Stepwise mutation of a nanobody against an LtfC/p132/Gp6 beta-sandwich protein

The starting design was a 121-residue nanobody (VHH) that sat across strands and adjoining loops of an LtfC/p132/Gp6 beta-sandwich domain-containing protein from Comamonadaceae. All structures and outcomes here were computed, and none was measured.

Starting design: QVQLVETGGGLVQPGGSLRLSCTASGYTERFPVTNWVRQAPGKGLEWLSGINRRSGKTYYVDSVKGRFTISRDNAKNTLYLQMNSLQPDDTAVYFCARGRNAGSIGGFAYWGQGTQVTVSS

Target: MLTPAKRNLIIYKGAKFDPGWTWKAGGVPVDLTGATARMQVRAEVDSPDVLLELTTENGGIVLGGATGTVDFWVGATETTGITWEGGVWALEIQYSADPDDVDRLMEGGISVSAEVPR

A model of the two together, with the target as the first chain:
């Protein structure tokens, strides 16, 4: 049974946001070939409003296939425009075209820092 | 519209090196990863390496780690694959291809014509 890894994240306004992880099962990278991914930020777990959505389809997530990597991307122009201050996030991977073939891989808190050294 | 052109293939002796180039024309934000894929005679496509043009992050299949190095020159819109310690089983047509992810060959949207690499004594 897969339990989501817990990780807190920080977005720095005006800087790129590109955290990444290698996903492993039993010490072996999970083959993510053909998978899709979605990460959503919400103010609270049950909030109906999505503050940020990163997907393989919108370019916010790049998967590494057989390497097992999951990489987020938000460019500096987009982080500059963030108006919210924090929330919770979760990452789901859908392994195949079957919509039930989904795991929640990671979750946690996320905050937005307005401080950018300039 | 993205067009990809590979160059740098050729004949090399076992243990030798080659550097392949992939030059792109056109622009796309939707397909940030450029990948190298090869096809040996009579075999299927094999993904080797990829690089995210935006982040610069690189990806390799385990079998080529330490021998192949992917890099980029964004000013020239060019991707490179440095191949060292080549062996006869590296003989193949090498393609660059652009997609949303590294490694997911079926999802690659743009492909070059390929360049032949032959490793033979």
């Amino acid at each position: 049974m897969l339990t989501p890894a817990k990780r807190n994240l920080i977005i720095y306004k005006g800087a790129k946001f590109d955290p990444g992880w290698t996903w492993k099962a039993g010490g072996v990278p999970v083959d993510l070939t053909g998978a899709t991914a979605r990460m959503q930020v919400r103010a609270e777990v049950d909030s109906p409003d999505v503050l940020l959505e990163l997907t393989t389809e919108n370019g916010g997530i790049v998967l590494g296939g057989a390497t097992g990597t999951v990489d987020f991307w938000v460019g500096a122009t987009e982080t500059t425009g963030i108006t919210w201050e924090g929330g919770v996030w979760a990452l789901e991977i859908q392994y195949s075209a079957d919509p039930d073939d989904v795991d929640r891989l990671m979750e946690g808190g996320i905050s937005v820092s307005a401080e950018v050294p300039r | 519209q993205v067009q990809l052109v590979e160059t740098g293939g050729g004949l090399v002796q076992p243990g030798g090196s080659l550097r392949l180039s992939c030059t792109a024309s056109g622009y796309t934000e939707r397909f940030p990863v450029t990948n190298w894929v090869r096809q040996a005679p009579g075999k299927g496509l094999e993904w080797l390496s990829g690089i995210n043009r935006r982040s610069g992050k690189t990806y390799y299949v385990d079998s080529v780690k330490g021998r192949f190095t992917i890099s980029r020159d964004n000013a020239k819109n060019t991707l490179y694959l440095q191949m060292n310690s080549l062996q006869p089983d590296d003989t193949a047509v090498y393609f660059c291809a652009r997609g949303r992810n590294a490694g997911s060959i079926g999802g690659f949207a743009y492909w070059g014509q390929g360049t032949q690499v032959t490793v033979s004594s």

Numbering is sequential along each chain and follows no antibody scheme. In CDR2, R54 hydrogen-bonded to the backbone of target G59 and, with S55, rested against target W73. Binder K57 formed a salt bridge, and Y59 a hydrogen bond, with target D71. In CDR3, R100 lay against target E57, while N101, A102 and S104 hydrogen-bonded to the target backbone. CDR1 V33 and framework W47 met target V62 and T67, respectively. Each step mutated the running best, initially this design.

Step 1. R54K+Y59R+R100Y+N101P underperformed the starting design in silico by a wide margin. All four binder positions had contacted the target, and the variant could not be placed with confidence. Proline lacks the amide side chain of N101, which had met target L63, and lysine offers fewer hydrogen-bond donors than arginine, but no mutation could be singled out.

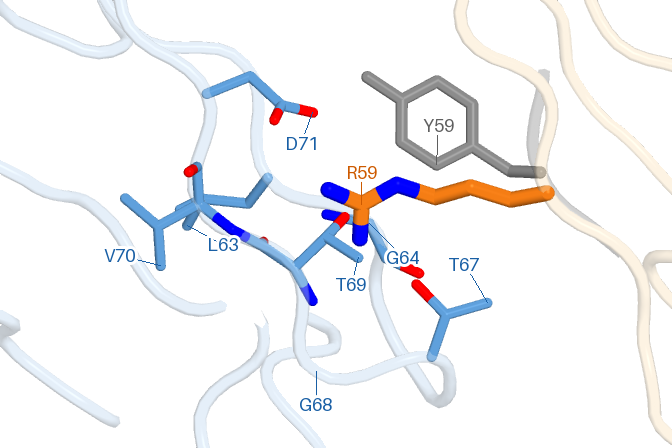
Binder Y59R, overlaid on the earlier pose near target G64, T69 and D71, with the old side chain gray, the new one orange and target residues blue. Each close-up shows one of several predicted models, with close polar atoms joined by dashes; the text follows the consensus of the predictions, so the two can differ.

Step 2. R30N+Y59W+N101G outperformed the starting design in silico and became the running best. Binder Y59 had touched target G64 and bonded to D71, whereas the larger W59 spread over V62, G64 and T67 and hydrogen-bonded to T69. Binder N30 brushed target E57 and N58, G101 gave up the bond to target L63, and binder V33 and S55 lost packing. The broad indole plausibly outweighed these losses, although this step did not isolate it.

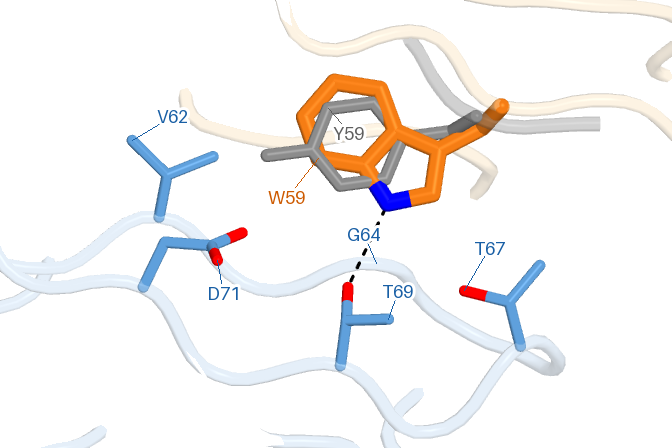
Binder Y59W beside target V62, G64, T67, T69 and D71.

Step 3. S104D outperformed the running best in silico and was carried forward. The aspartate kept the serine's hydrogen bond to the backbone of target G34 and added contact with T33. A closer fit to this loop probably explained the gain, which came despite lost packing at binder W47 and A102.

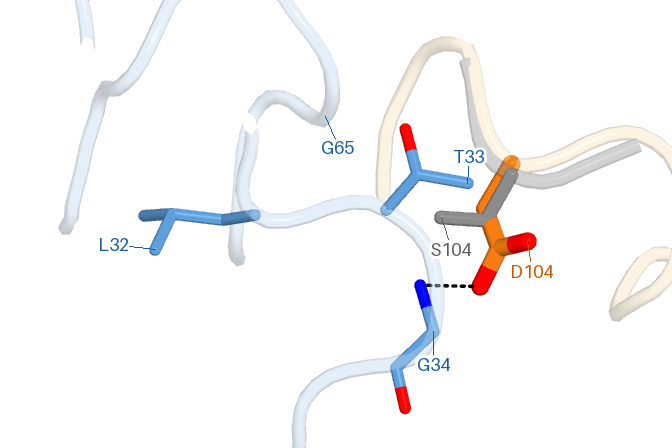
Binder S104D next to target T33 and G34.

Step 4. With P32M, the design underperformed heavily in silico. The CDR1 proline had only grazed target V62, but the methionine found no lasting contact and the pose shifted. Proline restricts the backbone, so in this background it may have helped hold the loop in place.

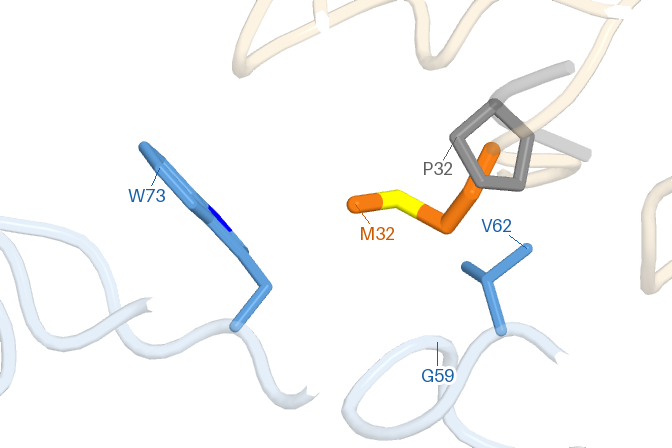
Binder P32M with target G59, V62 and W73.

Step 5. E29D+V33T+A102K greatly underperformed in silico, and no reliable pose emerged. Binder E29 and V33 had been marginal contacts, while A102 had paired its backbone with target L63 and G65. A long, charged lysine may have been hard to accommodate so near the target backbone, though its effect was not separated from the others.

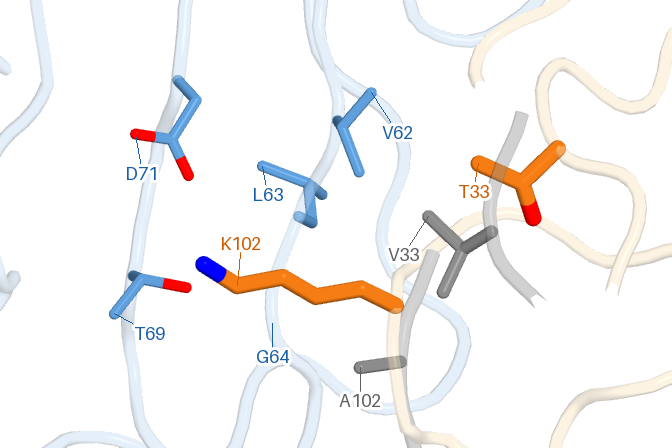
Binder A102K and V33T near target V62, L63 and G64.

Step 6. The combination E29P+N52F+R54K+G101K underperformed severely in silico, leaving its placement uncertain. It put larger side chains at binder 52 and 101, both of which had skimmed target V62, and removed the arginine that engaged target G59 and W73. Crowding and loss of the arginine were both possible causes.

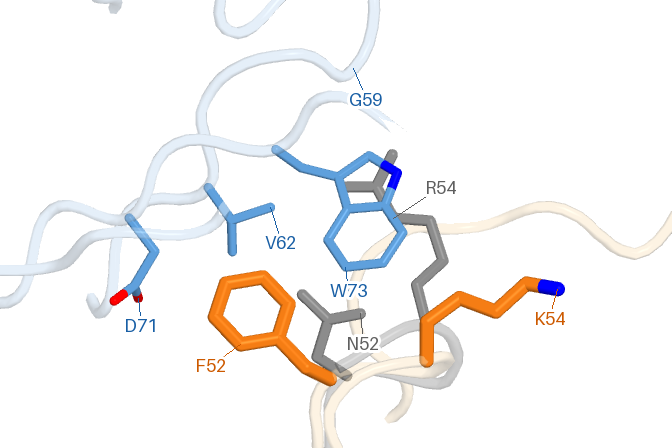
Binder R54K and N52F, overlaid on the earlier pose near target G59, V62 and W73.

Step 7. R100L alone produced a large underperformance in silico. The arginine had lain against target E57, whereas leucine made only glancing contact with T56, E57 and V62. A shorter, branched hydrocarbon was probably a poor partner for the acidic glutamate.

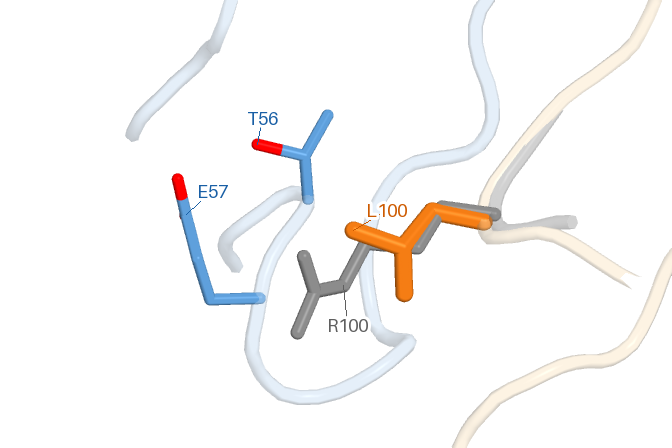
Binder R100L beside target T56 and E57.

Step 8. N52R+W59S+G101K underperformed by a large margin in silico and had no dependable pose. Serine was too small to cover the surface beneath binder W59, and the other mutations introduced positive charges near hydrophobic target V62. Either change could have been costly.

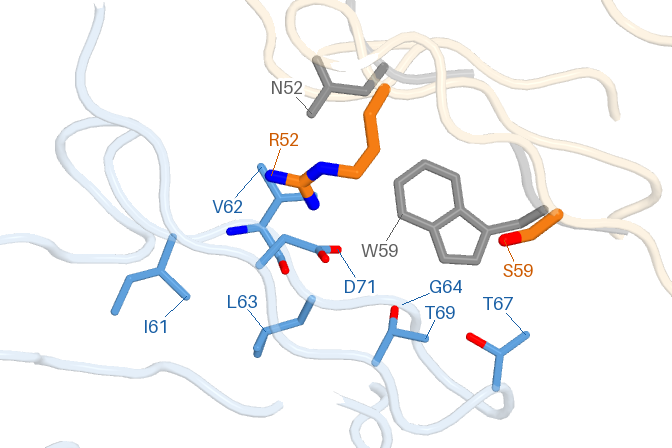
Binder W59S and N52R, overlaid on the earlier pose near target V62, T67 and T69.

Step 9. R54L strongly underperformed the running best in silico, and the complex could no longer be modelled confidently. The arginine had bonded to the backbone of target G59 and leaned on W73. Leucine has neither side-chain donors nor a flat group to lay against an indole, which may explain the loss.

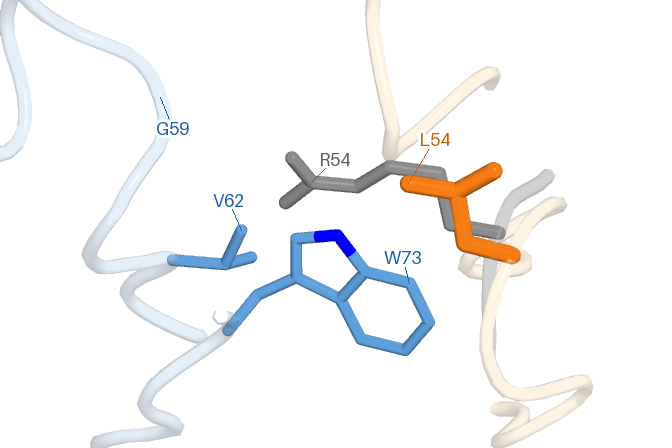
Binder R54L, overlaid on the earlier pose near target G59, V62 and W73.

Step 10. R53I outperformed in silico and was retained. Neither arginine nor isoleucine made persistent contact with the target from this CDR2 position, so the contacts did not explain the gain.

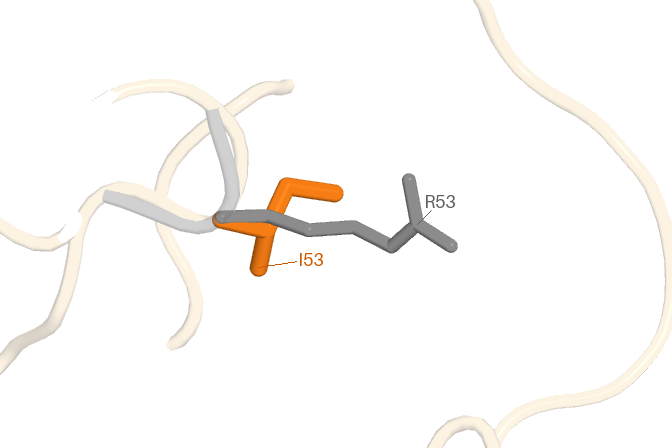
Binder R53I, with no target residue close enough to be drawn.

Step 11. P32M+T34D+R54F+G103Y outperformed the running best in silico and replaced it. Binder M32 now settled against target G59, V62 and W73, while F54 kept the W73 contact without the bond to G59. Binder Y103 covered target G65 and A66, whereas glycine had merely brushed T33, and binder D34 stayed off the interface. Binder N30 and R100 gained hydrogen bonds to the backbone of target E57, although W59 lost its packing with G64 and A102 its bond to G65. Since P32M had been harmful alone, its value seemed to depend on context; perhaps replacing R54 opened room for it.

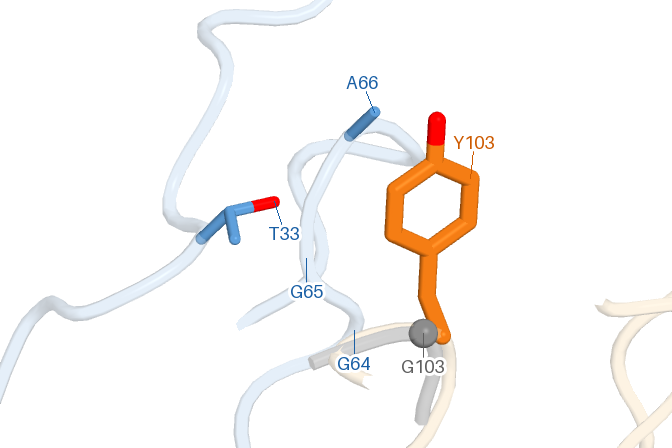
Binder G103Y near target T33, G65 and A66.

Step 12. The reversion W59Y underperformed sharply in silico. Tyrosine recovered the hydrogen bond to target D71 but surrendered the bond to T69 and the packing against V62 and T67. Binder K57 also lost contact with T69, while V33 regained V62. This isolated the preference for tryptophan, probably owed to its wider coverage.

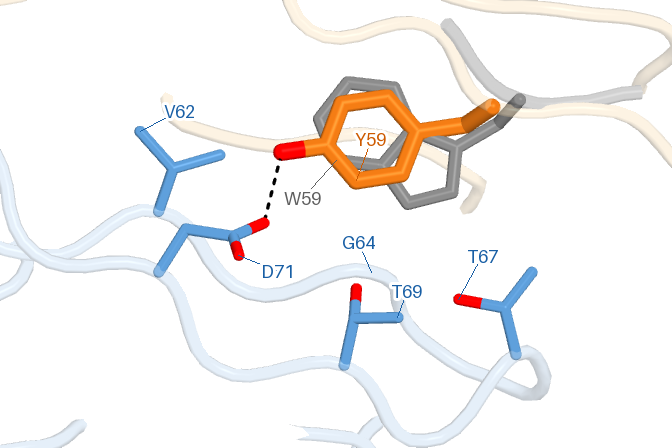
Binder W59Y among target V62, T67, T69 and D71.

Step 13. F54I+R100H+Y103M+D104P greatly underperformed in silico, with no trustworthy placement. The variant lacked the aromatic rings that had met target W73, G65 and A66, the arginine facing E57 and the aspartate facing T33 and G34. The damage could not be apportioned among them.

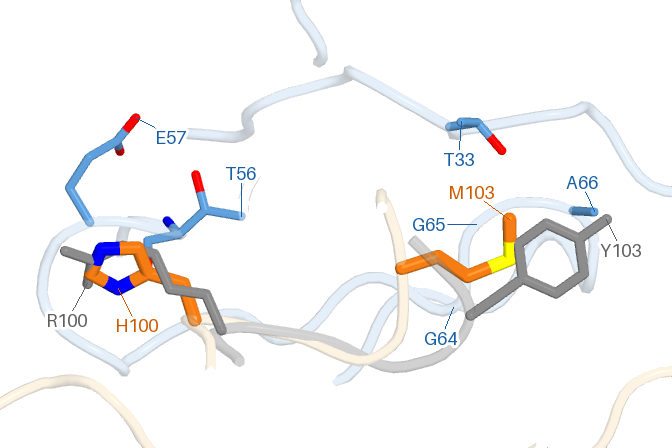
Binder Y103M and R100H near target E57, G65 and A66.

Step 14. For N30H+W59L+A102V, the underperformance in silico was large and the pose unresolved. Binder N30 had bonded to the backbone of target E57, W59 to T69 and A102 to the backbone of L63. Leucine could not supply the indole's hydrogen bond, and branched valine may have hindered backbone pairing, but neither was tested alone.

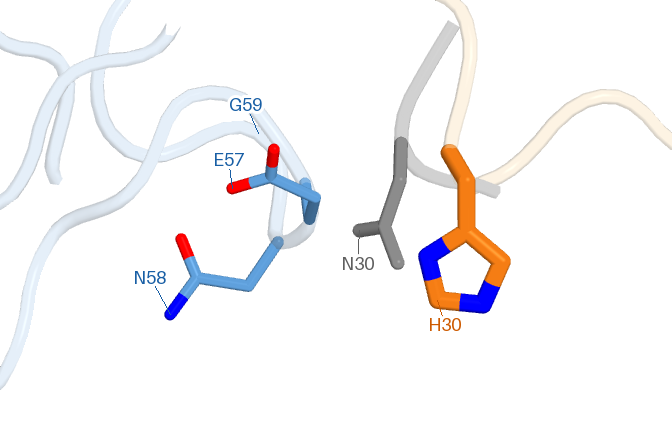
Binder N30H, overlaid on the earlier pose near target E57, N58 and G59.

Step 15. D104R underperformed heavily in silico and yielded no reliable pose. Aspartate had fitted against target T33 and bonded to the G34 backbone. Since serine had also made that bond, the site appeared to suit a short polar residue, with arginine's length or positive charge the likely obstacle.

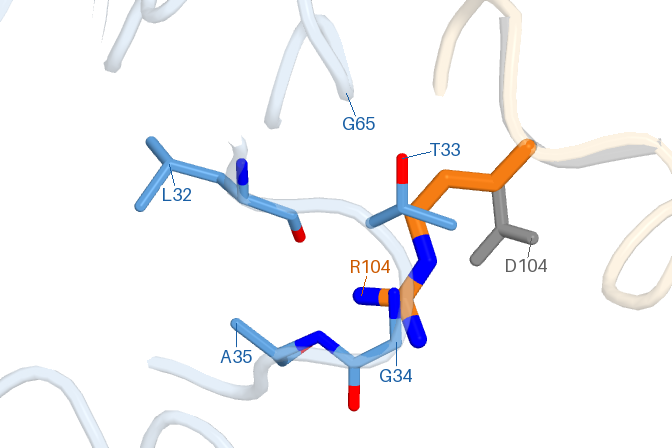
Binder D104R, overlaid on the earlier pose near target T33, G34 and A35.

Step 16. R100Y underperformed in silico, plainly but not severely. Tyrosine still rested against target E57 but lacked the arginine's hydrogen bond to its backbone. The retained packing may have limited the cost of losing both that bond and the complementary charge.

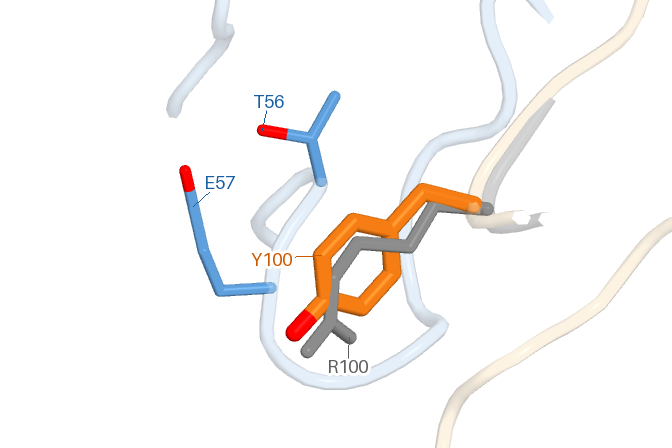
Binder R100Y beside target T56 and E57.

Step 17. W59Y+R100P+G101N underperformed by a wide margin in silico. Binder Y59 and N101 restored the starting hydrogen bonds to target D71 and L63, but the tryptophan's contacts were gone, and P100 left target E57 for faint contact with T56, I61 and V62. The earlier single mutations suggested that positions 59 and 100 both contributed.

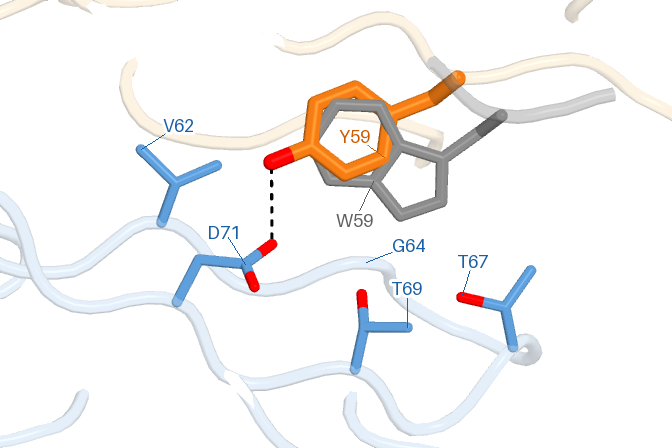
Binder W59Y with target V62, G64, T67, T69 and D71.

The best design overall came from step 11 and far outperformed the start in silico, with a confidently predicted interface. It carried R30N+P32M+T34D+R53I+R54F+Y59W+N101G+G103Y+S104D.

Final design: QVQLVETGGGLVQPGGSLRLSCTASGYTENFMVDNWVRQAPGKGLEWLSGINIFSGKTWYVDSVKGRFTISRDNAKNTLYLQMNSLQPDDTAVYFCARGRGAYDIGGFAYWGQGTQVTVSS

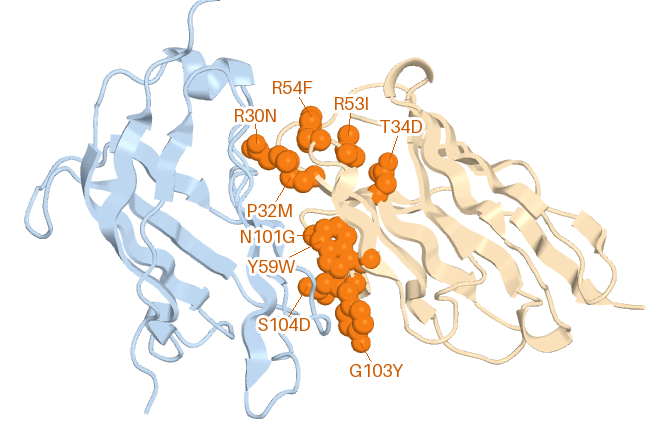
The whole final complex, with the target pale blue, the binder pale orange and side chains that differ from the start as orange spheres.

Against this target, the predictions most clearly favored three binder residues, each supported by single mutations. Tryptophan at 59 covered target V62 and T67 and bonded to T69, arginine at 100 engaged target E57, and a short, acidic aspartate at 104 fitted the target loop at T33 and G34. Isoleucine at 53 was also favored, for no reason evident in the contacts.

Methionine at 32 and phenylalanine at 54 around target W73, and tyrosine at 103 over target G65 and A66, were favored only as a set that included T34D. The modelled interface also drew on binder N30 at the backbone of target E57, S55 at target W73, the salt bridge from K57 to target D71, and a small A102 pairing with the backbone of target L63.

The predictions disfavored tyrosine at 59, leucine or tyrosine at 100, arginine at 104, leucine in place of a flat side chain at 54, and methionine at 32 without its accompanying mutations. Variants with bulky residues at 52, lysine at 101 or larger side chains at 102 also underperformed, although those mutations were seen only in combination.